Target, a bacterial DUF2769 domain-containing protein: MPRVEYNQDNAQKCQCGVCPVQTQSECVKNLMMKMKQMKAQMEQTPENKMPEPKDMPGLYCAIGKAYCQDLDPTKGCVCPTCDVWKENNLKSKYYCQKGNAEVIG

Starting design, an 80-residue minibinder: SAERFSPEQRRIIRELIRELERARSPEEIERILERYERRLRDVPPEKRERMFKIIRMILNSPGSSHPFKIRFIQWFFLRN

The predicted pose of the binder on its target:
Amino acid sequence: MPRVEYNQDNAQKCQCGVCPVQTQSECVKNLMMKMKQMKAQMEQTPENKMPEPKDMPGLYCAIGKAYCQDLDPTKGCVCPTCDVWKENNLKSKYYCQKGNAEVIG
Amino acid sequence: SAERFSPEQRRIIRELIRELERARSPEEIERILERYERRLRDVPPEKRERMFKIIRMILNSPGSSHPFKIRFIQWFFLRN
């Protein structure tokens, strides 16, 4: 079992959406817009489909380094306040820059 | 920083990915996994066992298509 599962339960709890490291990224803003449009189109049959890792602006502890290259790692990482981080006993930060929890813990 | 796998190990993992994409049955998948676990003997045993345990769990998980699972495995192990 991977250290952190890539599923909708963890996506719902993920705090990356408000993390200063990524919130000013234009690349991330575009991914968020793409996800919003896809959600609007899937009104009647919401399958438990997760986006491809490269299209996911979150759960970096599960999937690894962000595809987007314009994140700002000088900002404060909020991982220690995240329920996914707490529930899986994670100890590191900045997974979006360093890799998934299987690699960096 | 150092890569998770050597260049030769990464080549072997890419071959594994291609074979899993082509697999048509659970039995074929398991033969592929057993063969590639032997080919990765240069990976320390605990890391190799963990890697293949994770791969089996992803492949057996509900709700995702086989192509998605293969792309996720590729991303998970080969993107640094």

The site brought together the target's N-terminus, its stretches from Met50 to Lys54 and Ala62 to Tyr67, and a region around Glu102. The binder's fourth helix covered much of it. Binder Phe68 lay against target Tyr6, Pro51 and Glu52, and binder Phe72 against target Tyr6, Pro53 and Ile63, with Arg71, Trp75 and Phe76 completing that face of the helix. From the third helix, Arg50, Ile54 and Met57 reached the patch formed by target Met1, Pro2 and Glu102, while loops at both ends of the binder touched the site as well.

All structures here were computed, so every effect on binding is a prediction and not a measurement. Each variant was compared with its parent, the best design up to that point.

The first variant had isoleucine in place of Phe76, and the modelled interaction became far weaker. In the parent, this fourth-helix ring rested against target Pro2, Asn100 and Glu102; with isoleucine, the binder could not be placed reliably. Isoleucine is also hydrophobic, but it is shorter and branches near the backbone, so it probably could not cover the surface that a flat ring did.

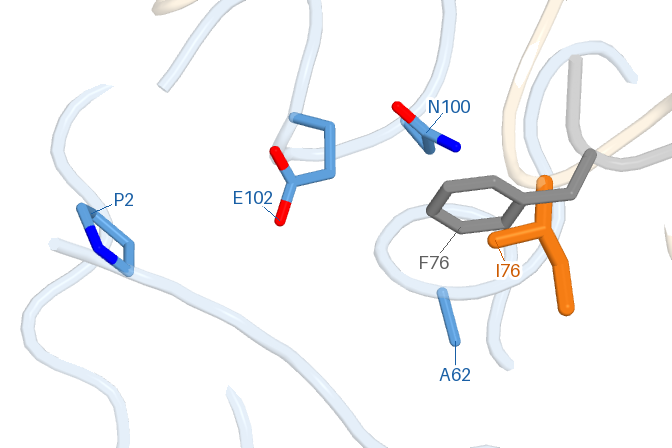
Isoleucine in place of binder Phe76 near target Pro2, Ala62, Asn100 and Glu102, with the old side chain gray, the new one orange and target residues blue. Only one of the repeated predictions is pictured each time, with dashes for its possible hydrogen bonds; only those that persist from model to model count as bonds in the text.

Phenylalanine in place of Arg71, on the same helix, also weakened the predicted interaction greatly. The arginine had lain along target Glu52 and formed a salt bridge with it, whereas the variant gave no trustworthy arrangement on the target. A neutral ring cannot balance a carboxylate's charge, which may account for the loss.

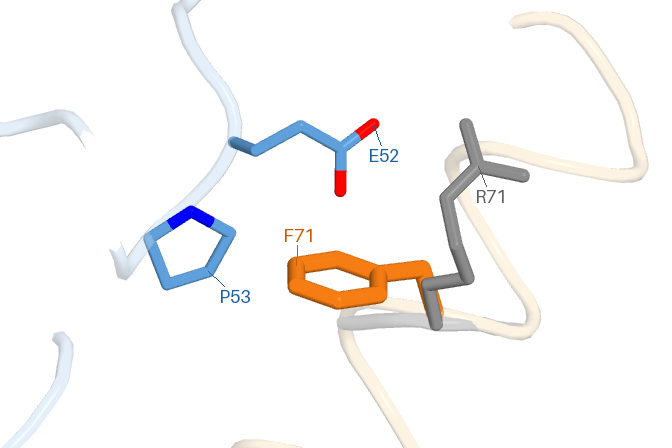
Phenylalanine in place of binder Arg71, laid onto the parent's pose beside target Glu52 and Pro53.

With tyrosine in place of Phe76, the modelled interaction was essentially unchanged. The new ring still met target Asn100 and Glu102, though no longer Pro2. Set beside the isoleucine result, this suggested that an aromatic ring mattered here and that an added hydroxyl offered no net benefit. Phenylalanine stayed.

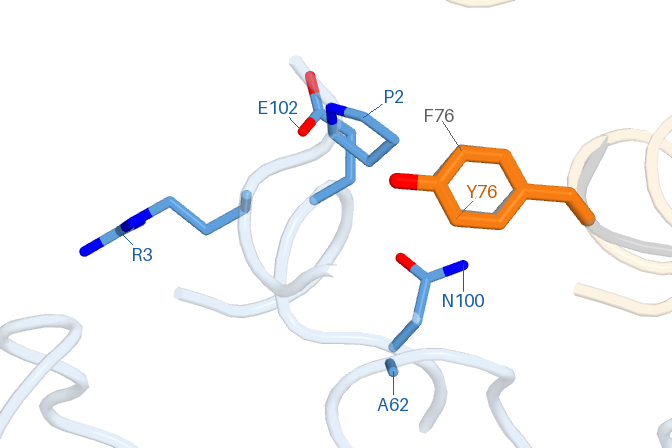
Tyrosine in place of binder Phe76, with target Pro2, Arg3, Ala62, Asn100 and Glu102.

Asparagine in place of Arg79, in the binder's C-terminal loop, made the modelled interaction stronger. Arginine had hydrogen-bonded to the backbone of target Ala66, while asparagine only grazed target Lys65. Next door, however, binder Asn80 gained a backbone-to-backbone hydrogen bond with target Asn100. The shorter side chain may have let the tail settle more favorably, and this variant became the parent.

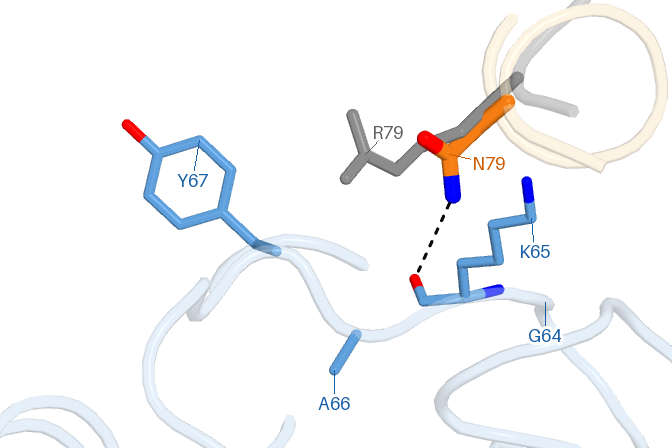
Asparagine in place of binder Arg79, alongside target Gly64, Lys65, Ala66 and Tyr67.

On this new parent, isoleucine in place of Phe76 left the predicted interaction much weaker. Phe76 now had a hydrogen bond from its backbone to target Asn100, besides its packing against Pro2, Asn100 and Glu102. No dependable complex emerged with isoleucine, so the altered tail apparently could not make up for the missing ring.

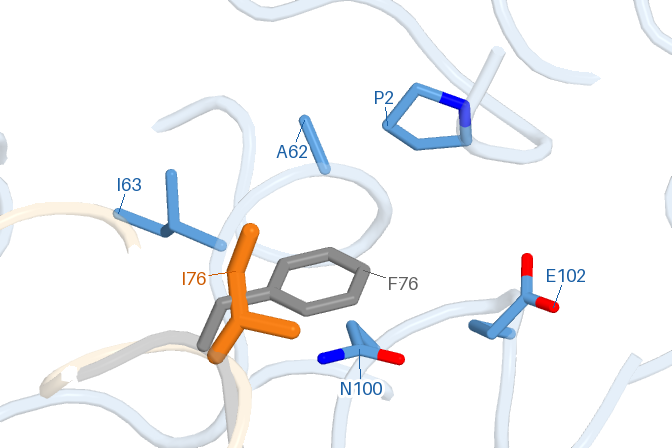
Isoleucine in place of binder Phe76, superimposed on the parent's pose among target Pro2, Ala62, Ile63, Asn100 and Glu102.

The next variant carried alanine in place of Arg50, and its modelled interaction was far weaker. From the third helix, arginine had linked two parts of the target through a hydrogen bond to the Met1 backbone and a salt bridge with Glu102. Alanine made no lasting contact, presumably for lack of both reach and charge. The backbone bond between binder Asn80 and target Asn100 disappeared too.

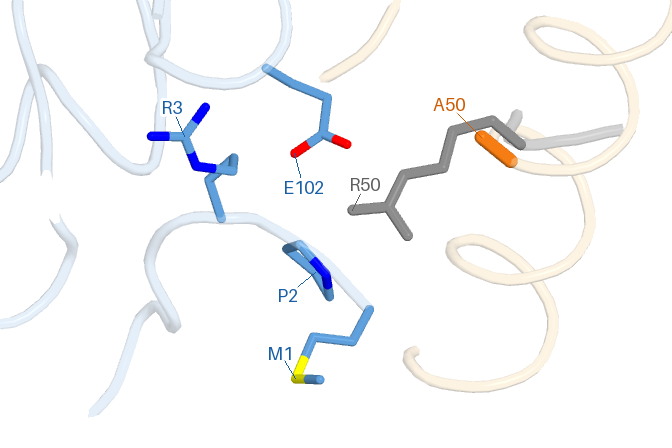
Alanine in place of binder Arg50, with target Met1, Pro2, Arg3 and Glu102.

Arginine in place of Trp75 sharply weakened the modelled interaction. This fourth-helix tryptophan had nestled against target Pro53, Lys54, Ile63 and Tyr67 and hydrogen-bonded to the Ile63 backbone. With arginine, the binder's position became uncertain. Although arginine can donate hydrogen bonds, a flexible cation was probably a poor substitute for a ring among nonpolar groups and next to a lysine.

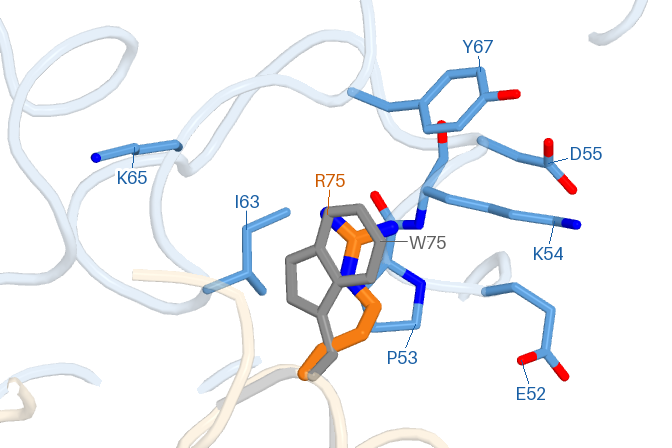
Arginine in place of binder Trp75, laid onto the parent's pose near target residues including Pro53, Lys54, Ile63 and Tyr67.

When tyrosine stood in place of Arg71, the predicted interaction was far weaker. The ring did lie against target Glu52 and Pro53, but the salt bridge to Glu52 was gone. Both aromatic substitutions at this position had fared badly, which pointed to charge pairing as something that packing alone could not replace.

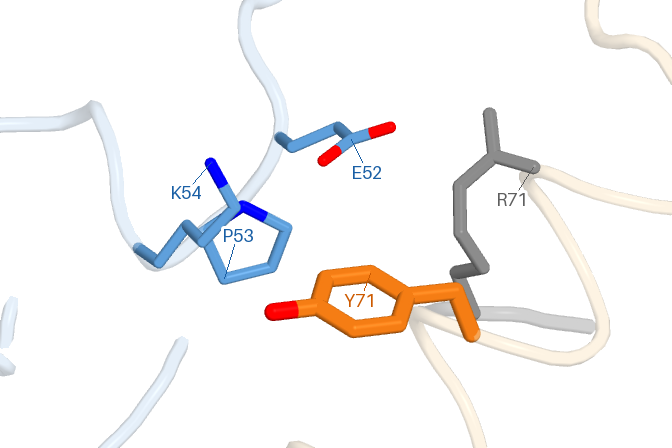
Tyrosine in place of binder Arg71, next to target Glu52, Pro53 and Lys54.

Leucine in place of Glu3, in the binder's N-terminal loop, strengthened the modelled interaction. Glutamate had made no persistent contact, whereas leucine leaned on target Glu102 and their backbones formed a hydrogen bond. Removing a negative charge plausibly let the loop approach this acidic residue.

Other contacts shifted as well. Binder Ala2 met target Val103, binder Trp75 lost its hydrogen bond to target Ile63, and binder Asn80 now bonded to the target's Asn100 backbone through its side chain instead of its own backbone. Leu3 was carried forward with Asn79.

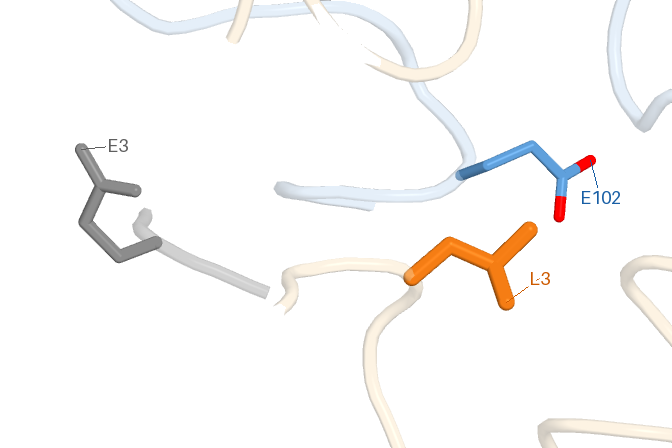
Leucine in place of binder Glu3 beside target Glu102, with the old binder laid onto the new pose.

Isoleucine in place of Phe76 was then tried in this background, and again the modelled interaction was much weaker. The parent's phenylalanine still contacted target Pro2, Asn100 and Glu102 and kept its backbone bond to Asn100, while the variant had no credible placement. The same result in three parents suggested that gains in the loops had not relieved the dependence on this ring.

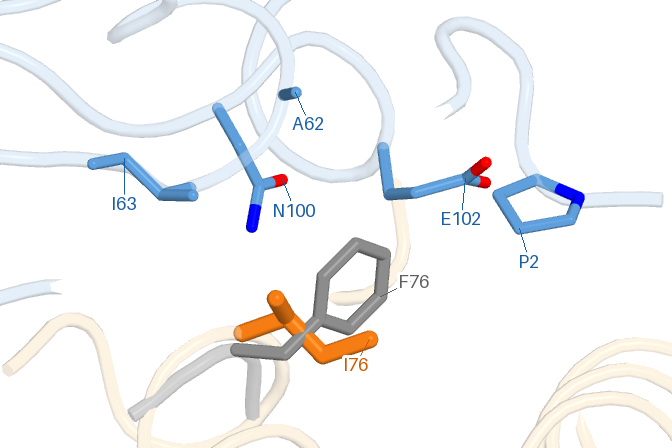
Isoleucine in place of binder Phe76, surrounded by target Pro2, Ala62, Ile63, Asn100 and Glu102.

With tyrosine in place of Met57, on the third helix, the predicted interaction grew stronger. Methionine had touched only target Met1. Tyrosine kept that contact, extended to Pro2 and Glu5, and hydrogen-bonded to Glu5. A broad ring tipped with a hydroxyl seemed to suit a patch where nonpolar residues adjoined an acid. Tyr57 joined Leu3 and Asn79 in the parent.

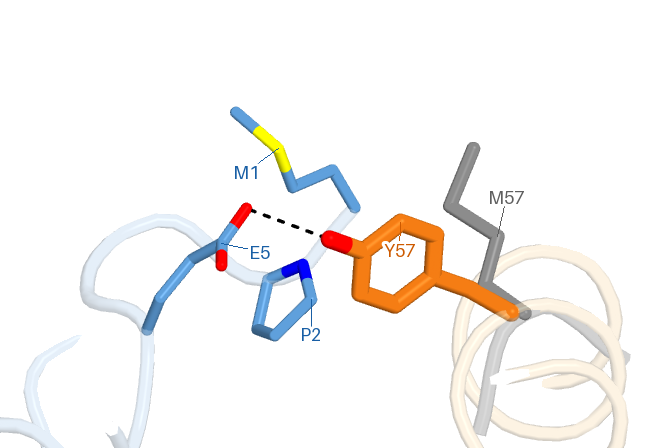
Tyrosine in place of binder Met57, with target Met1, Pro2 and Glu5.

Arginine in place of Tyr57 gave a weaker modelled interaction. It formed a salt bridge with target Glu5 and still touched Met1, but gave up the ring's packing against Pro2 and Glu5. A charge pair was apparently worth less here than close packing combined with a hydrogen bond, and tyrosine was retained.

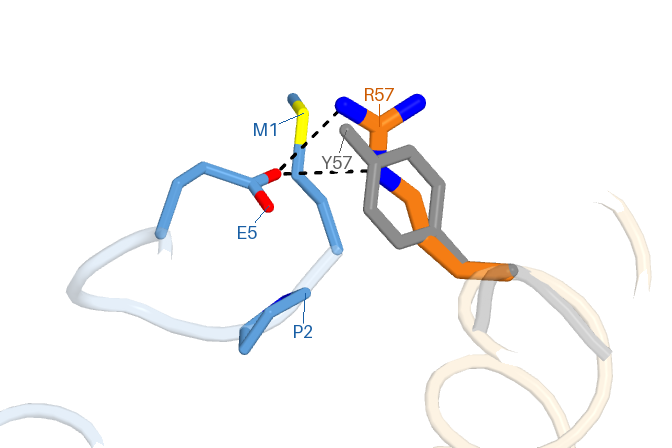
Arginine in place of binder Tyr57, near target Met1, Pro2 and Glu5.

At the binder's C-terminus, phenylalanine in place of Asn80 weakened the predicted interaction. Asparagine had hydrogen-bonded to the backbone of target Asn100 and rested on Val103; the ring, which cannot make that bond, found no stable partner. Binder Arg4 also lost a hydrogen bond to the backbone of target Lys98, and binder Phe68 lost contact with target Met50, hinting that the tail helped seat the whole binder.

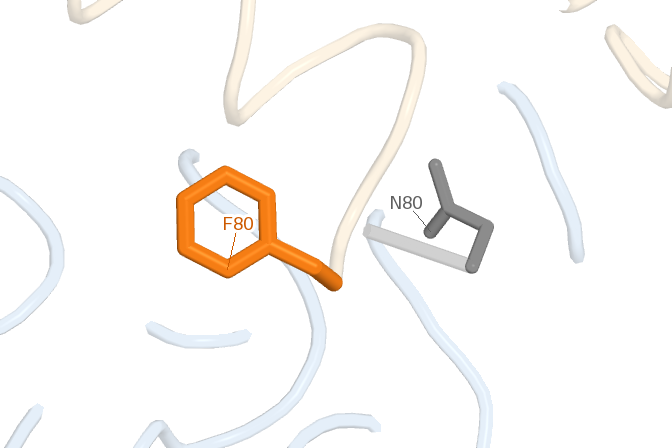
Phenylalanine in place of binder Asn80, with the old binder laid onto the new pose and no target residue near enough to draw.

A variant with tryptophan in place of Leu3 showed a weaker modelled interaction. Tryptophan still lay against target Glu102, but the hydrogen bond between their backbones was lost. Its bulk may have held the loop away from the position that leucine allowed, so being uncharged and hydrophobic did not seem sufficient.

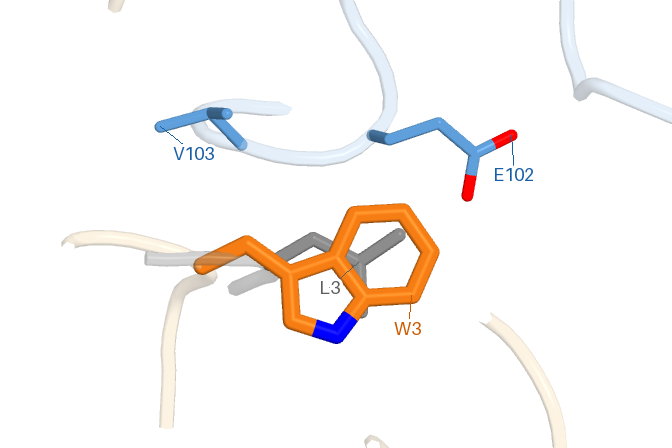
Tryptophan in place of binder Leu3, beside target Glu102 and Val103.

Arginine in place of Glu34 made no appreciable difference to the modelled interaction. Neither side chain at this second-helix position was in regular contact with the target, which probably explained why even a charge reversal had so little effect. The substitution was not kept.

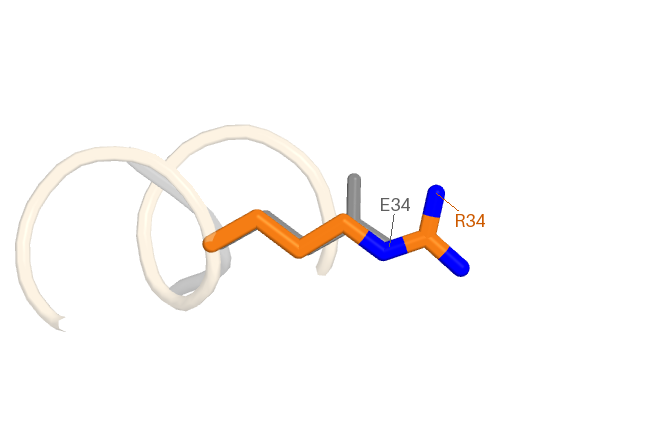
Arginine in place of binder Glu34, with no target residue close enough to show.

With histidine in place of Ala2, the predicted interaction stayed about as strong. In the N-terminal loop, alanine had only brushed target Glu102 and Val103, while histidine lay against Val103 and Ile104 and hydrogen-bonded to the Val103 backbone. These added contacts did not explain the level outcome, and the parent kept alanine.

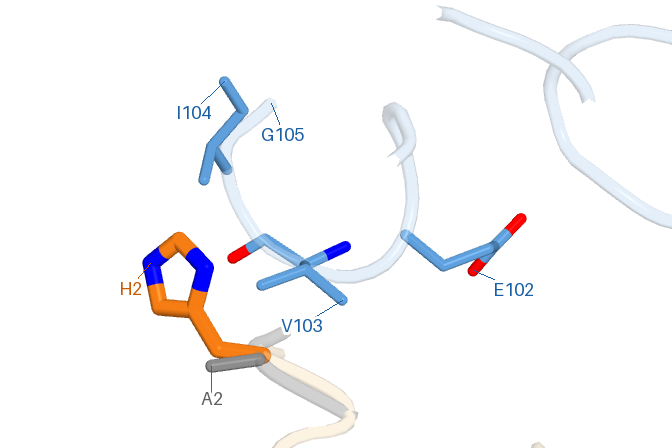
Histidine in place of binder Ala2, with target Glu102, Val103, Ile104 and Gly105.

Tyrosine in place of Trp75 left the modelled interaction much as it was. The smaller ring still met target Pro53 and Lys54, but exchanged packing against Ile63 and Tyr67 for hydrogen bonds to the backbones of Lys65 and Tyr67. Binder Phe76 also gained contact with target Ala62. Gains and losses may have balanced, with tyrosine preserving an aromatic face that arginine had lacked. Tryptophan remained.

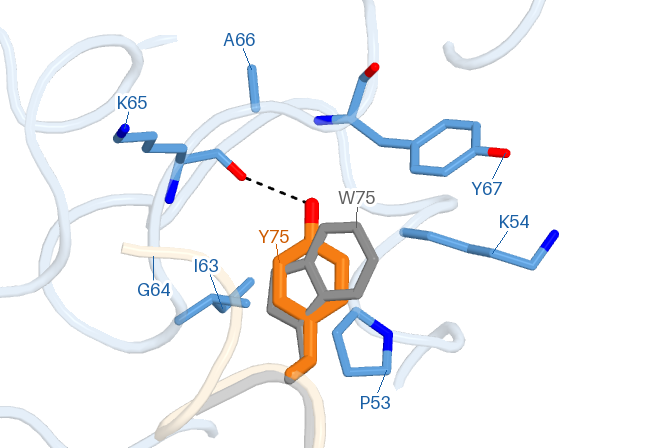
Tyrosine in place of binder Trp75, among target residues including Pro53, Lys54, Ile63, Lys65 and Tyr67.

The best design overall had leucine in place of Glu3, tyrosine in place of Met57 and asparagine in place of Arg79. Its modelled interaction was far stronger than that of the starting design, and its interface was predicted with confidence.

Final design: SALRFSPEQRRIIRELIRELERARSPEEIERILERYERRLRDVPPEKRERMFKIIRYILNSPGSSHPFKIRFIQWFFLNN

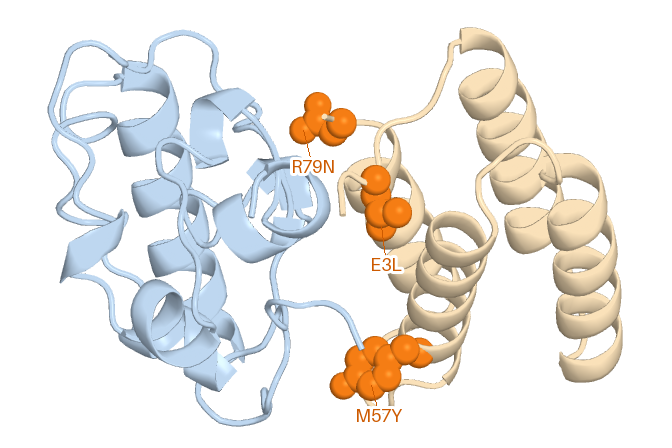
The whole final complex, with the target pale blue, the binder pale orange and the side chains that differ from the start as orange spheres.

For this target, the predictions favored an aromatic face on the binder's fourth helix, supported by well-placed arginines. Binder position 76 accepted phenylalanine or tyrosine against target Asn100 and Glu102, and position 75 accepted tryptophan or tyrosine against target Pro53 and Lys54. Arginine was preferred at 71, paired with target Glu52, and at 50, bridging target Met1 and Glu102. Binder Arg4, Ile54, Phe68 and Phe72 also lined the interface but were never varied, so their preferences remained unknown.

Around that core, the predictions favored tyrosine at binder position 57 to cover the target's N-terminus and bond to its Glu5, a medium-sized nonpolar residue such as leucine at 3, and small polar asparagines at 79 and 80, which in the final model bonded to the backbones of target Lys65 and Asn100, respectively. They argued against isoleucine at 76, arginine at 75 or 57, bulky rings at 3 or 80, an acidic residue at 3 near target Glu102, and giving up the salt bridge of either Arg50 or Arg71.